# Nanobody design against a DUF1292 protein

The target is a DUF1292 domain-containing protein from Eubacteriales.

Target sequence: MLEIKTSSGFEIEINEQVLDNMELIDALSELEDNEFAISKVTLLVLGKEGKKRLYDHLRREDGTVPVQKVADEIGEIFTSQTGEAGKN

Starting nanobody, numbered sequentially along the chain: QVQLQESGGGLVQAGGSLRLSCAASGTTDGIVFMGWYRQAPGKERELVAGILSGGYIVYADSVKSRFTISRDNAKNTVYLQMNSLKPEDTAVYYCAAARLKGGASSYWGQGTQVTVSS

All structures and outcomes here are computed predictions, and none has been confirmed by experiment.

## CDR3 near the target's D72, CDR2 near its F78

Trial 1 makes G102→E in the binder's CDR3. Given this mutation, the model expects binding that is essentially unaltered. The glycine forms a hydrogen bond from its backbone to the target's D72, and the glutamate keeps that bond without adding a side-chain contact. A backbone interaction can survive a change of side chain as long as the loop holds its shape. The starting design remains the incumbent, the best design so far.

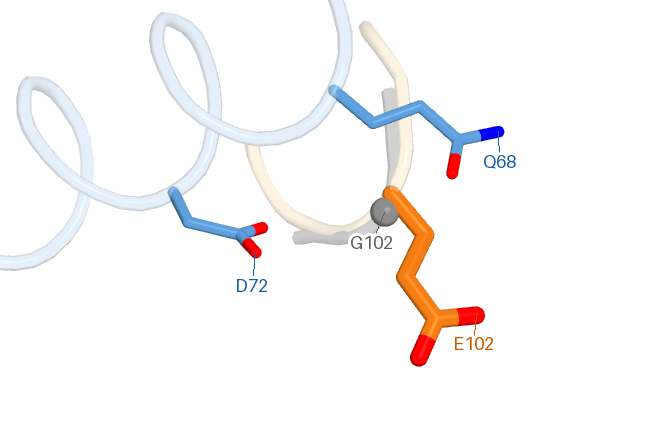
G102→E is shown near the target's Q68 and D72, with the old side chain gray, the new one orange and the target's residues blue, as in every close-up. The close-ups each come from a single predicted structure, whose polar contacts are dashed; the text counts only contacts that most of the models share.

Trial 2 makes S53→V in CDR2. With valine in place, predicted binding is weaker than for the incumbent. The serine hydrogen-bonds to the backbone of the target's F78. Valine has no hydroxyl and instead rests against the target's F78 and T79, while binder G103 gains a backbone hydrogen bond to target D72. These additions apparently do not repay the loss of the serine's bond, and S53 stays.

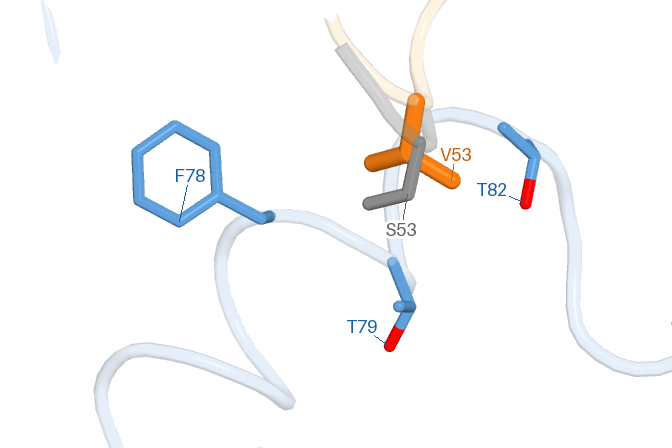
S53→V is shown with the target's F78, T79 and T82.

Trial 3 makes S53→L. What this variant does to predicted binding is reduce it. Leucine reaches the target's T79 and T82, but it too gives up the hydrogen bond to the F78 backbone. With two differently shaped hydrophobic side chains faring alike, the likely lesson is that this site values a small polar group above extra nonpolar surface. The incumbent is unchanged.

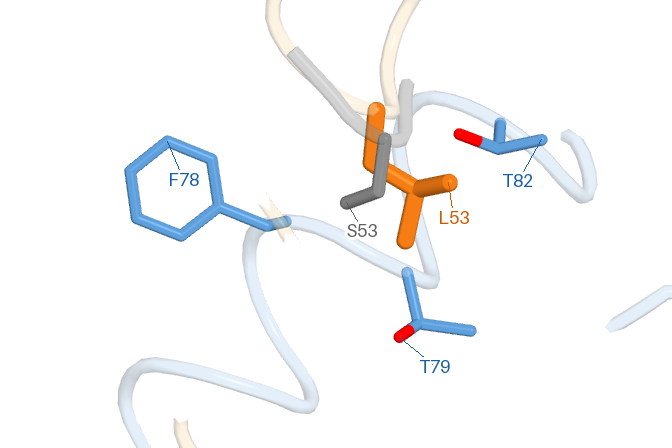
S53→L is shown with the target's F78, T79 and T82.

## The hydrophobic surface around the target's L28

Trial 4 makes F33→V in CDR1. The model expects binding about equal to the incumbent's. Phenylalanine lies against the target's I25, and valine touches both I25 and L28. Elsewhere, binder V58 picks up the target's D20 and M22, and the backbone of binder G102 bonds to target Q68. A smaller hydrophobic residue thus seems adequate here, but the added contacts bring no clear advantage, and the mutation is not carried forward.

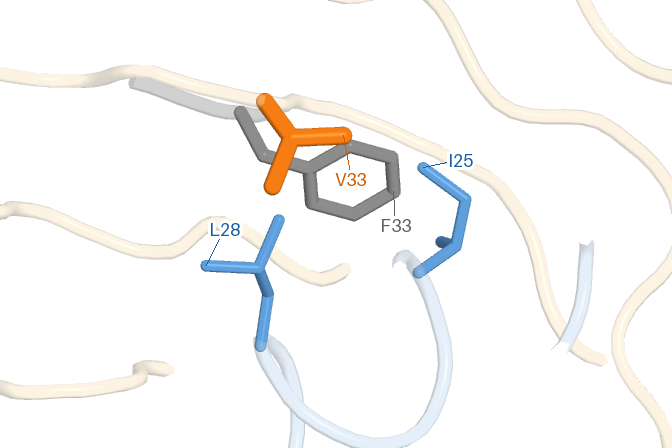
F33→V is shown with the target's I25 and L28.

Trial 5 makes L100→F in CDR3. With phenylalanine in place, predicted binding is stronger than for the incumbent. The leucine sits among the target's L31, A71, I74, G75 and F78. The ring keeps L31, A71 and I74, leaves G75 and F78, and reaches L28 and V41. It probably fills this hydrophobic pocket between the target's helices more completely.

The surroundings adjust too. Binder A104 forms a backbone-to-backbone hydrogen bond with target D33, and binder S105 also bonds to D33. Meanwhile, the binder's Y37 and W108 lose touch with target S29, and its L52 with target I25. The gain may therefore reflect both the ring and a reseated loop. The F100 design becomes the incumbent.

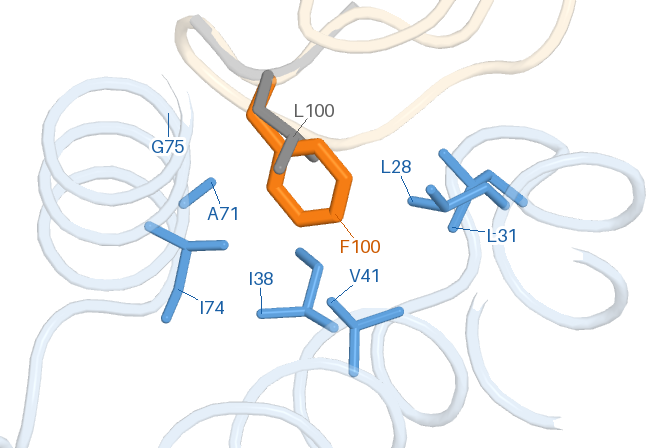
L100→F is shown among the target's L28, L31, I38, V41, A71, I74 and G75.

## Small residues in the CDR2 and CDR3 loops

Trial 6 makes G54→N in CDR2. The predicted effect, relative to the new incumbent, is to reduce binding. The glycine's backbone hydrogen-bonds to the backbone of target F78 and also to target Q81. Asparagine keeps the F78 bond and touches target T82, but the Q81 bond disappears, as does a bond that binder S53 makes to target T79 in the incumbent. Binder S106 gains contact with target L31. A side chain at position 54 plausibly disturbs the close approach of CDR2 to the helix, and glycine stays.

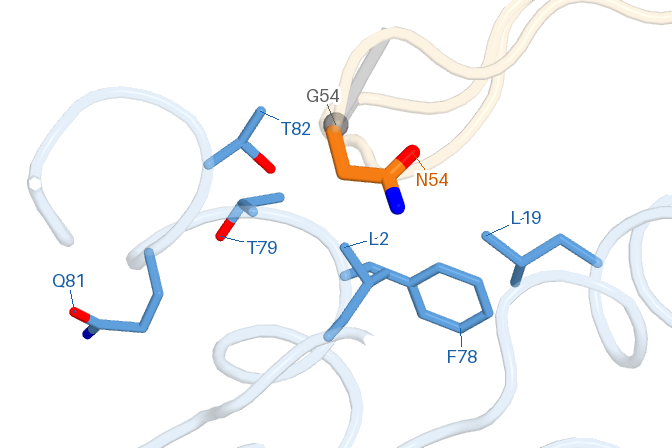
G54→N is shown with the target's L2, L19, F78, T79, Q81 and T82.

Trial 7 makes A104→S in CDR3. Given this mutation, the model expects diminished binding. Both residues touch the target's L31 and I38, but serine loses the backbone-to-backbone bond with target D33. The bonds from binder S105 to D33 and from binder S106 to the target's E30 backbone also go, although binder Y37 regains target S29. A hydroxyl is probably a poor match for those hydrophobic neighbors and may unsettle the adjoining loop. Alanine is retained.

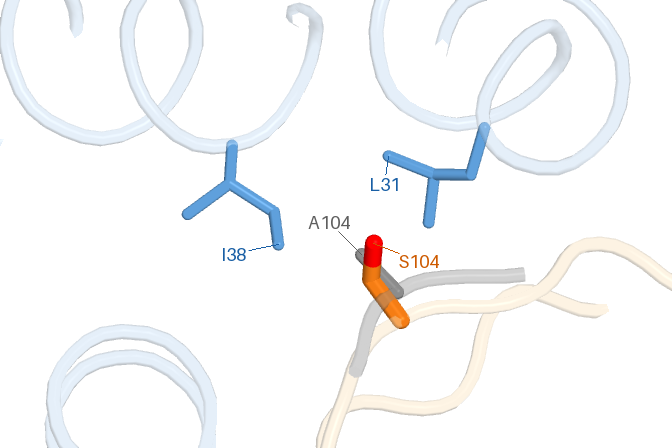
A104→S is shown with the target's L31 and I38.

Trial 8 makes G102→I. With isoleucine in place, predicted binding is far weaker than for the incumbent. The glycine's backbone bonds to target D72, but the variant cannot be placed on the target with confidence, so there are no reliable new contacts to compare. Glutamate was tolerated here in the starting design, which argues against a simple ban on side chains. Isoleucine branches right beside the backbone and may restrict the loop's shape, though this is conjecture. The mutation is dropped.

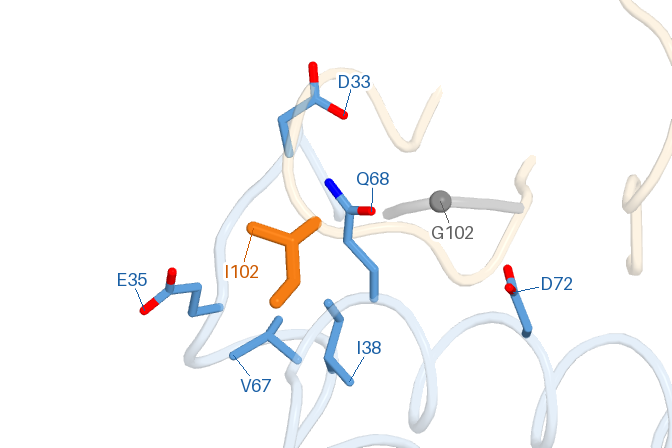
G102→I is laid onto the earlier design's pose, with the target's D33, E35, I38, V67, Q68 and D72 drawn.

Trial 9 makes S53→L again, now alongside F100. What it does to predicted binding is reduce it sharply. In this incumbent, the serine touches target T79 and hydrogen-bonds to both T79 and the F78 backbone. Leucine keeps only the nonpolar contact with T79, and neighboring binder G54 loses its backbone bond to F78. Binder Y37 regains target S29, to little apparent benefit. The penalty is larger than in trial 3, perhaps because more of the local hydrogen bonding is lost. Serine stays.

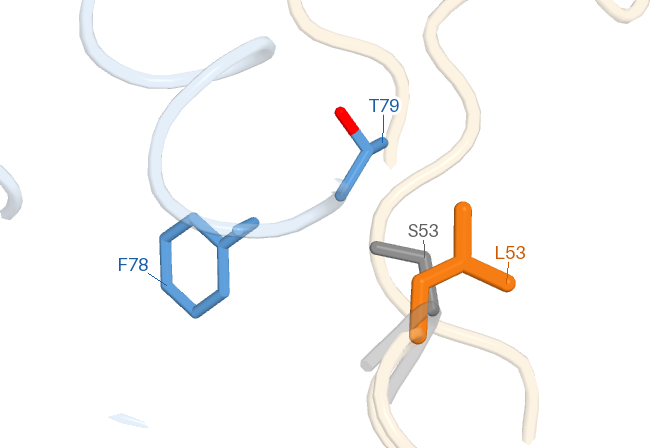
S53→L, made in the F100 design, is shown with the target's F78 and T79.

## CDR1, CDR3 and the target's L28 to D33 stretch

Trial 10 makes F33→Y. The model expects improved binding. In this incumbent phenylalanine touches the target's I25 and L28, and tyrosine does the same, with no hydrogen bond to the target evident for its hydroxyl. The local contacts therefore do not explain the gain.

The differences lie elsewhere. Binder A104 adds a backbone bond to target D33, binder S106 pairs its backbone with that of target L31, and binder Y37 meets target S29. Against this, the binder loses the bonds from S53 to target T79 and from S105 to D33, along with A104's contact with L31. A subtle reseating of CDR3 may be responsible. The design with Y33 and F100 becomes the incumbent.

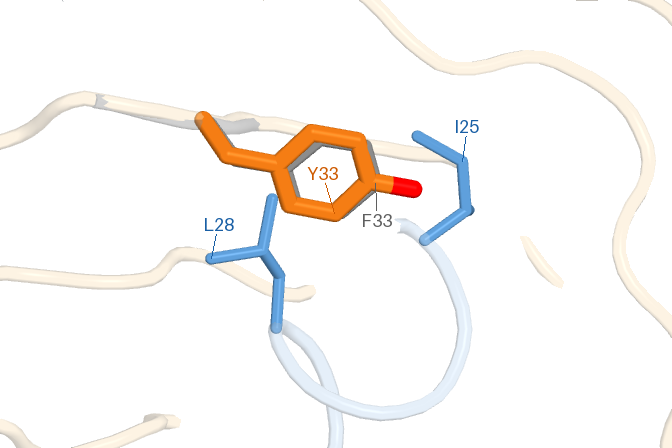
F33→Y is shown with the target's I25 and L28.

Trial 11 makes G102→D. With aspartate in place, predicted binding is far weaker than for the incumbent. The backbone bond to target D72 persists, but the new carboxylate lies close to D72's own negative charge. Binder A104 loses a bond to target D33, and binder S106 loses its bond to the target's L28 backbone and its contact with S29, while binder Y37 gains a bond to S29.

Repulsion is a likely cause. The glutamate of trial 1 carries the same charge, but its longer side chain may let it point away, and it was tested in a different background. Glycine is kept.

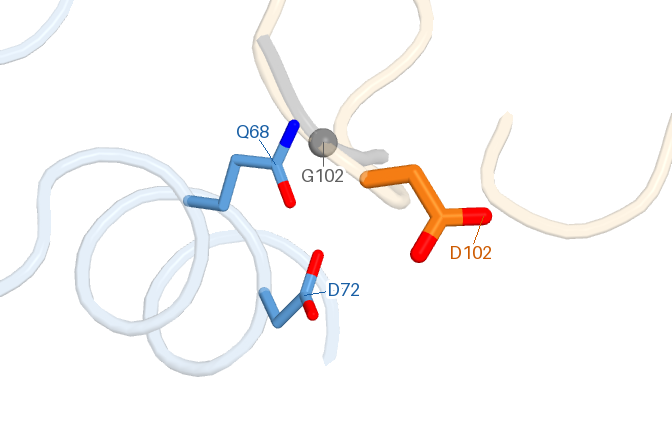
G102→D is shown with the target's Q68 and D72.

Trial 12 makes K101→N in CDR3. The predicted effect is a large loss of binding. Lysine and asparagine alike only graze the target's D72, so direct contacts say little. Further along, binder S106 loses its bonds to the target's L28 and E30 backbones and its contact with S29. Binder Y37 gains a bond to S29, and binder A104 touches target L31. Lysine may support the loop's shape or offer longer-range attraction to this acidic target. It stays in the incumbent.

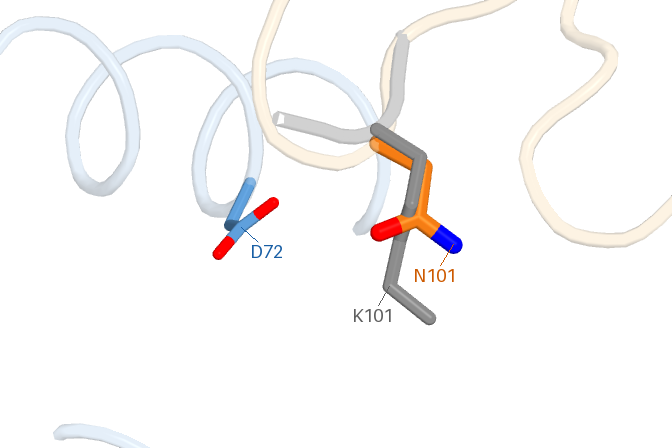
K101→N is shown with the target's D72.

Trial 13 makes S106→E in CDR3. Given this mutation, the model expects greatly diminished binding. The serine nestles against the target's S29 and L31, hydrogen-bonds to the backbones of L28, E30 and L31, and pairs its own backbone with L31. Glutamate loses these bonds. It touches target S29 and E32 and bonds to the E32 backbone, but brings like charge close to that residue.

Binder A104 also loses its backbone pairing with target D33, and binder Y56 parts from target D20. New contacts from the binder's V58 and F100 do not compensate. Lost hydrogen bonds and repulsion probably act together, and the mutation is rejected.

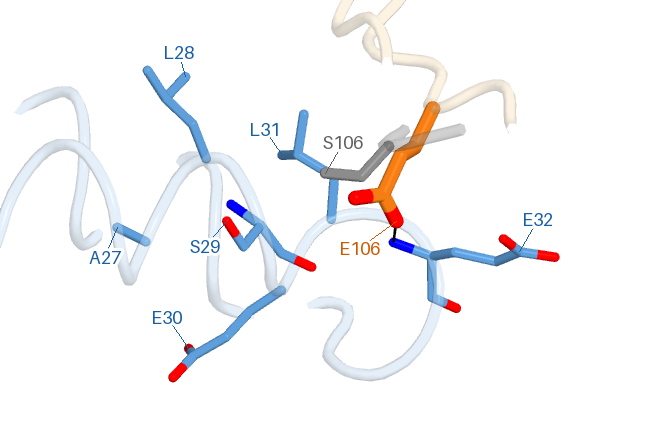
S106→E is shown with the target's A27, L28, S29, E30, L31 and E32.

Trial 14 makes S106→R. With arginine in place, predicted binding is weaker than for the incumbent, though the drop is smaller than with glutamate. Arginine touches the target's E30 and L31, bonds to the S29 and L31 backbones, and uses its own backbone to bond to target D33. However, the serine's bonds to L28 and E30 and its backbone pairing with L31 are gone, as are binder A104's bonds to D33. Binder Y37 gains a bond to S29, and binder F100 reaches target I38.

Since both charges fare worse than serine, size probably matters: a short hydroxyl can tuck against the target's backbone where a long side chain cannot. S106 is retained.

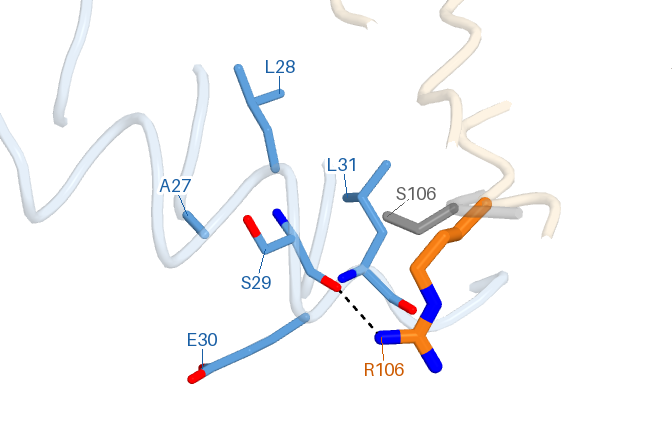
S106→R is shown with the target's A27, L28, S29, E30 and L31.

## CDR1 and CDR2 beside the target's L19 to L28

Trial 15 makes Y33→D. What this variant does to predicted binding is reduce it severely. Tyrosine covers the target's I25 and L28, whereas aspartate touches only L28. Binder Y37 gains hydrogen bonds to the target's I25 backbone, D26 and S29, but the binder's Y56, A104 and S106 lose bonds to the target's D20, D33 and L28 backbone, respectively. Valine was tolerated here in the starting design, so the smaller size is unlikely to be the whole cause. Placing a charge against a hydrophobic surface is the more probable cost. Tyrosine stays.

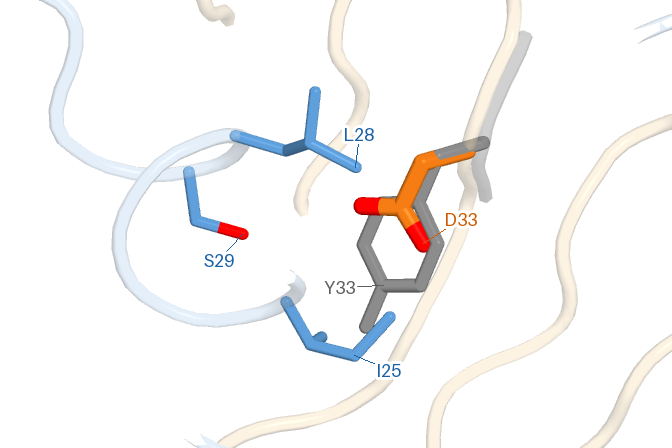
Y33→D is shown with the target's I25, L28 and S29.

Trial 16 makes L52→Y in CDR2. The model expects improved binding. Leucine touches the target's L19 and F78. Tyrosine keeps both, extends to L24 and L28, and hydrogen-bonds to the L19 backbone. Its ring seems to fill more of the hydrophobic surface while its hydroxyl finds a polar partner. Binder S53 recovers its bond to target T79 and binder A104 its contact with target L31, while binder Y33 leaves target I25 and binder Y56 loses its bond to target D20. The mutation is carried forward.

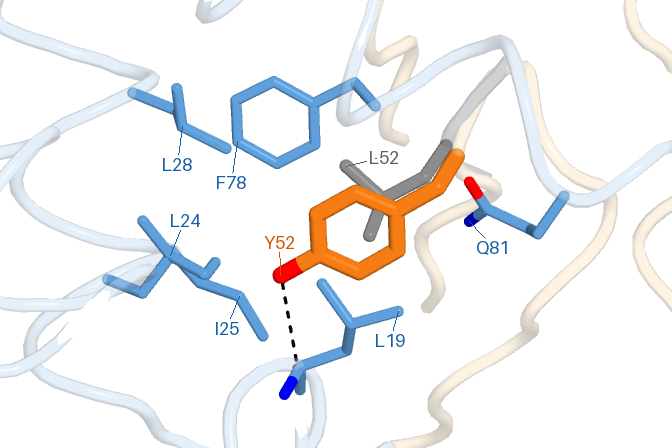
L52→Y is shown with the target's L19, L24, I25, L28, F78 and Q81.

## The interface as a whole

The best design overall combines F33→Y/L52→Y/L100→F. Its predicted binding is far better than that of the starting nanobody, and its interface is modelled with confidence.

Final sequence: QVQLQESGGGLVQAGGSLRLSCAASGTTDGIVYMGWYRQAPGKERELVAGIYSGGYIVYADSVKSRFTISRDNAKNTVYLQMNSLKPEDTAVYYCAAARFKGGASSYWGQGTQVTVSS

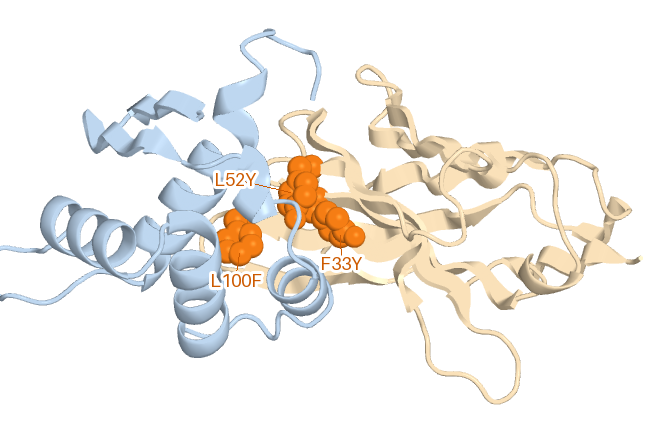
The whole final complex is shown with the target pale blue, the binder pale orange and the side chains that differ from the start as orange spheres.

The predictions favor aromatic side chains on the target's hydrophobic face. Binder F100 fits among the target's L28, L31, V41, A71 and I74. Binder Y52 covers the target's L19, L24, L28 and F78 while bonding to the L19 backbone. At binder position 33, beside target L28, tyrosine is preferred, and uncharged hydrophobic residues are tolerated.

Around that core, the predictions favor small binder residues that preserve hydrogen bonds to the target: S53 and G54 at the helix bearing F78 and T79, G102 at D72, A104 at D33, and S106 along the backbone from L28 to L31. They also favor keeping binder K101, despite its slight direct contact.

The predictions disfavor, in the binder, hydrophobic replacements at 53, asparagine at 54 or 101, serine at 104, isoleucine at 102 and long charged side chains at 106. They weigh heavily against a carboxylate held against the target's hydrophobic surface near L28, or close to its acidic D72 or E32.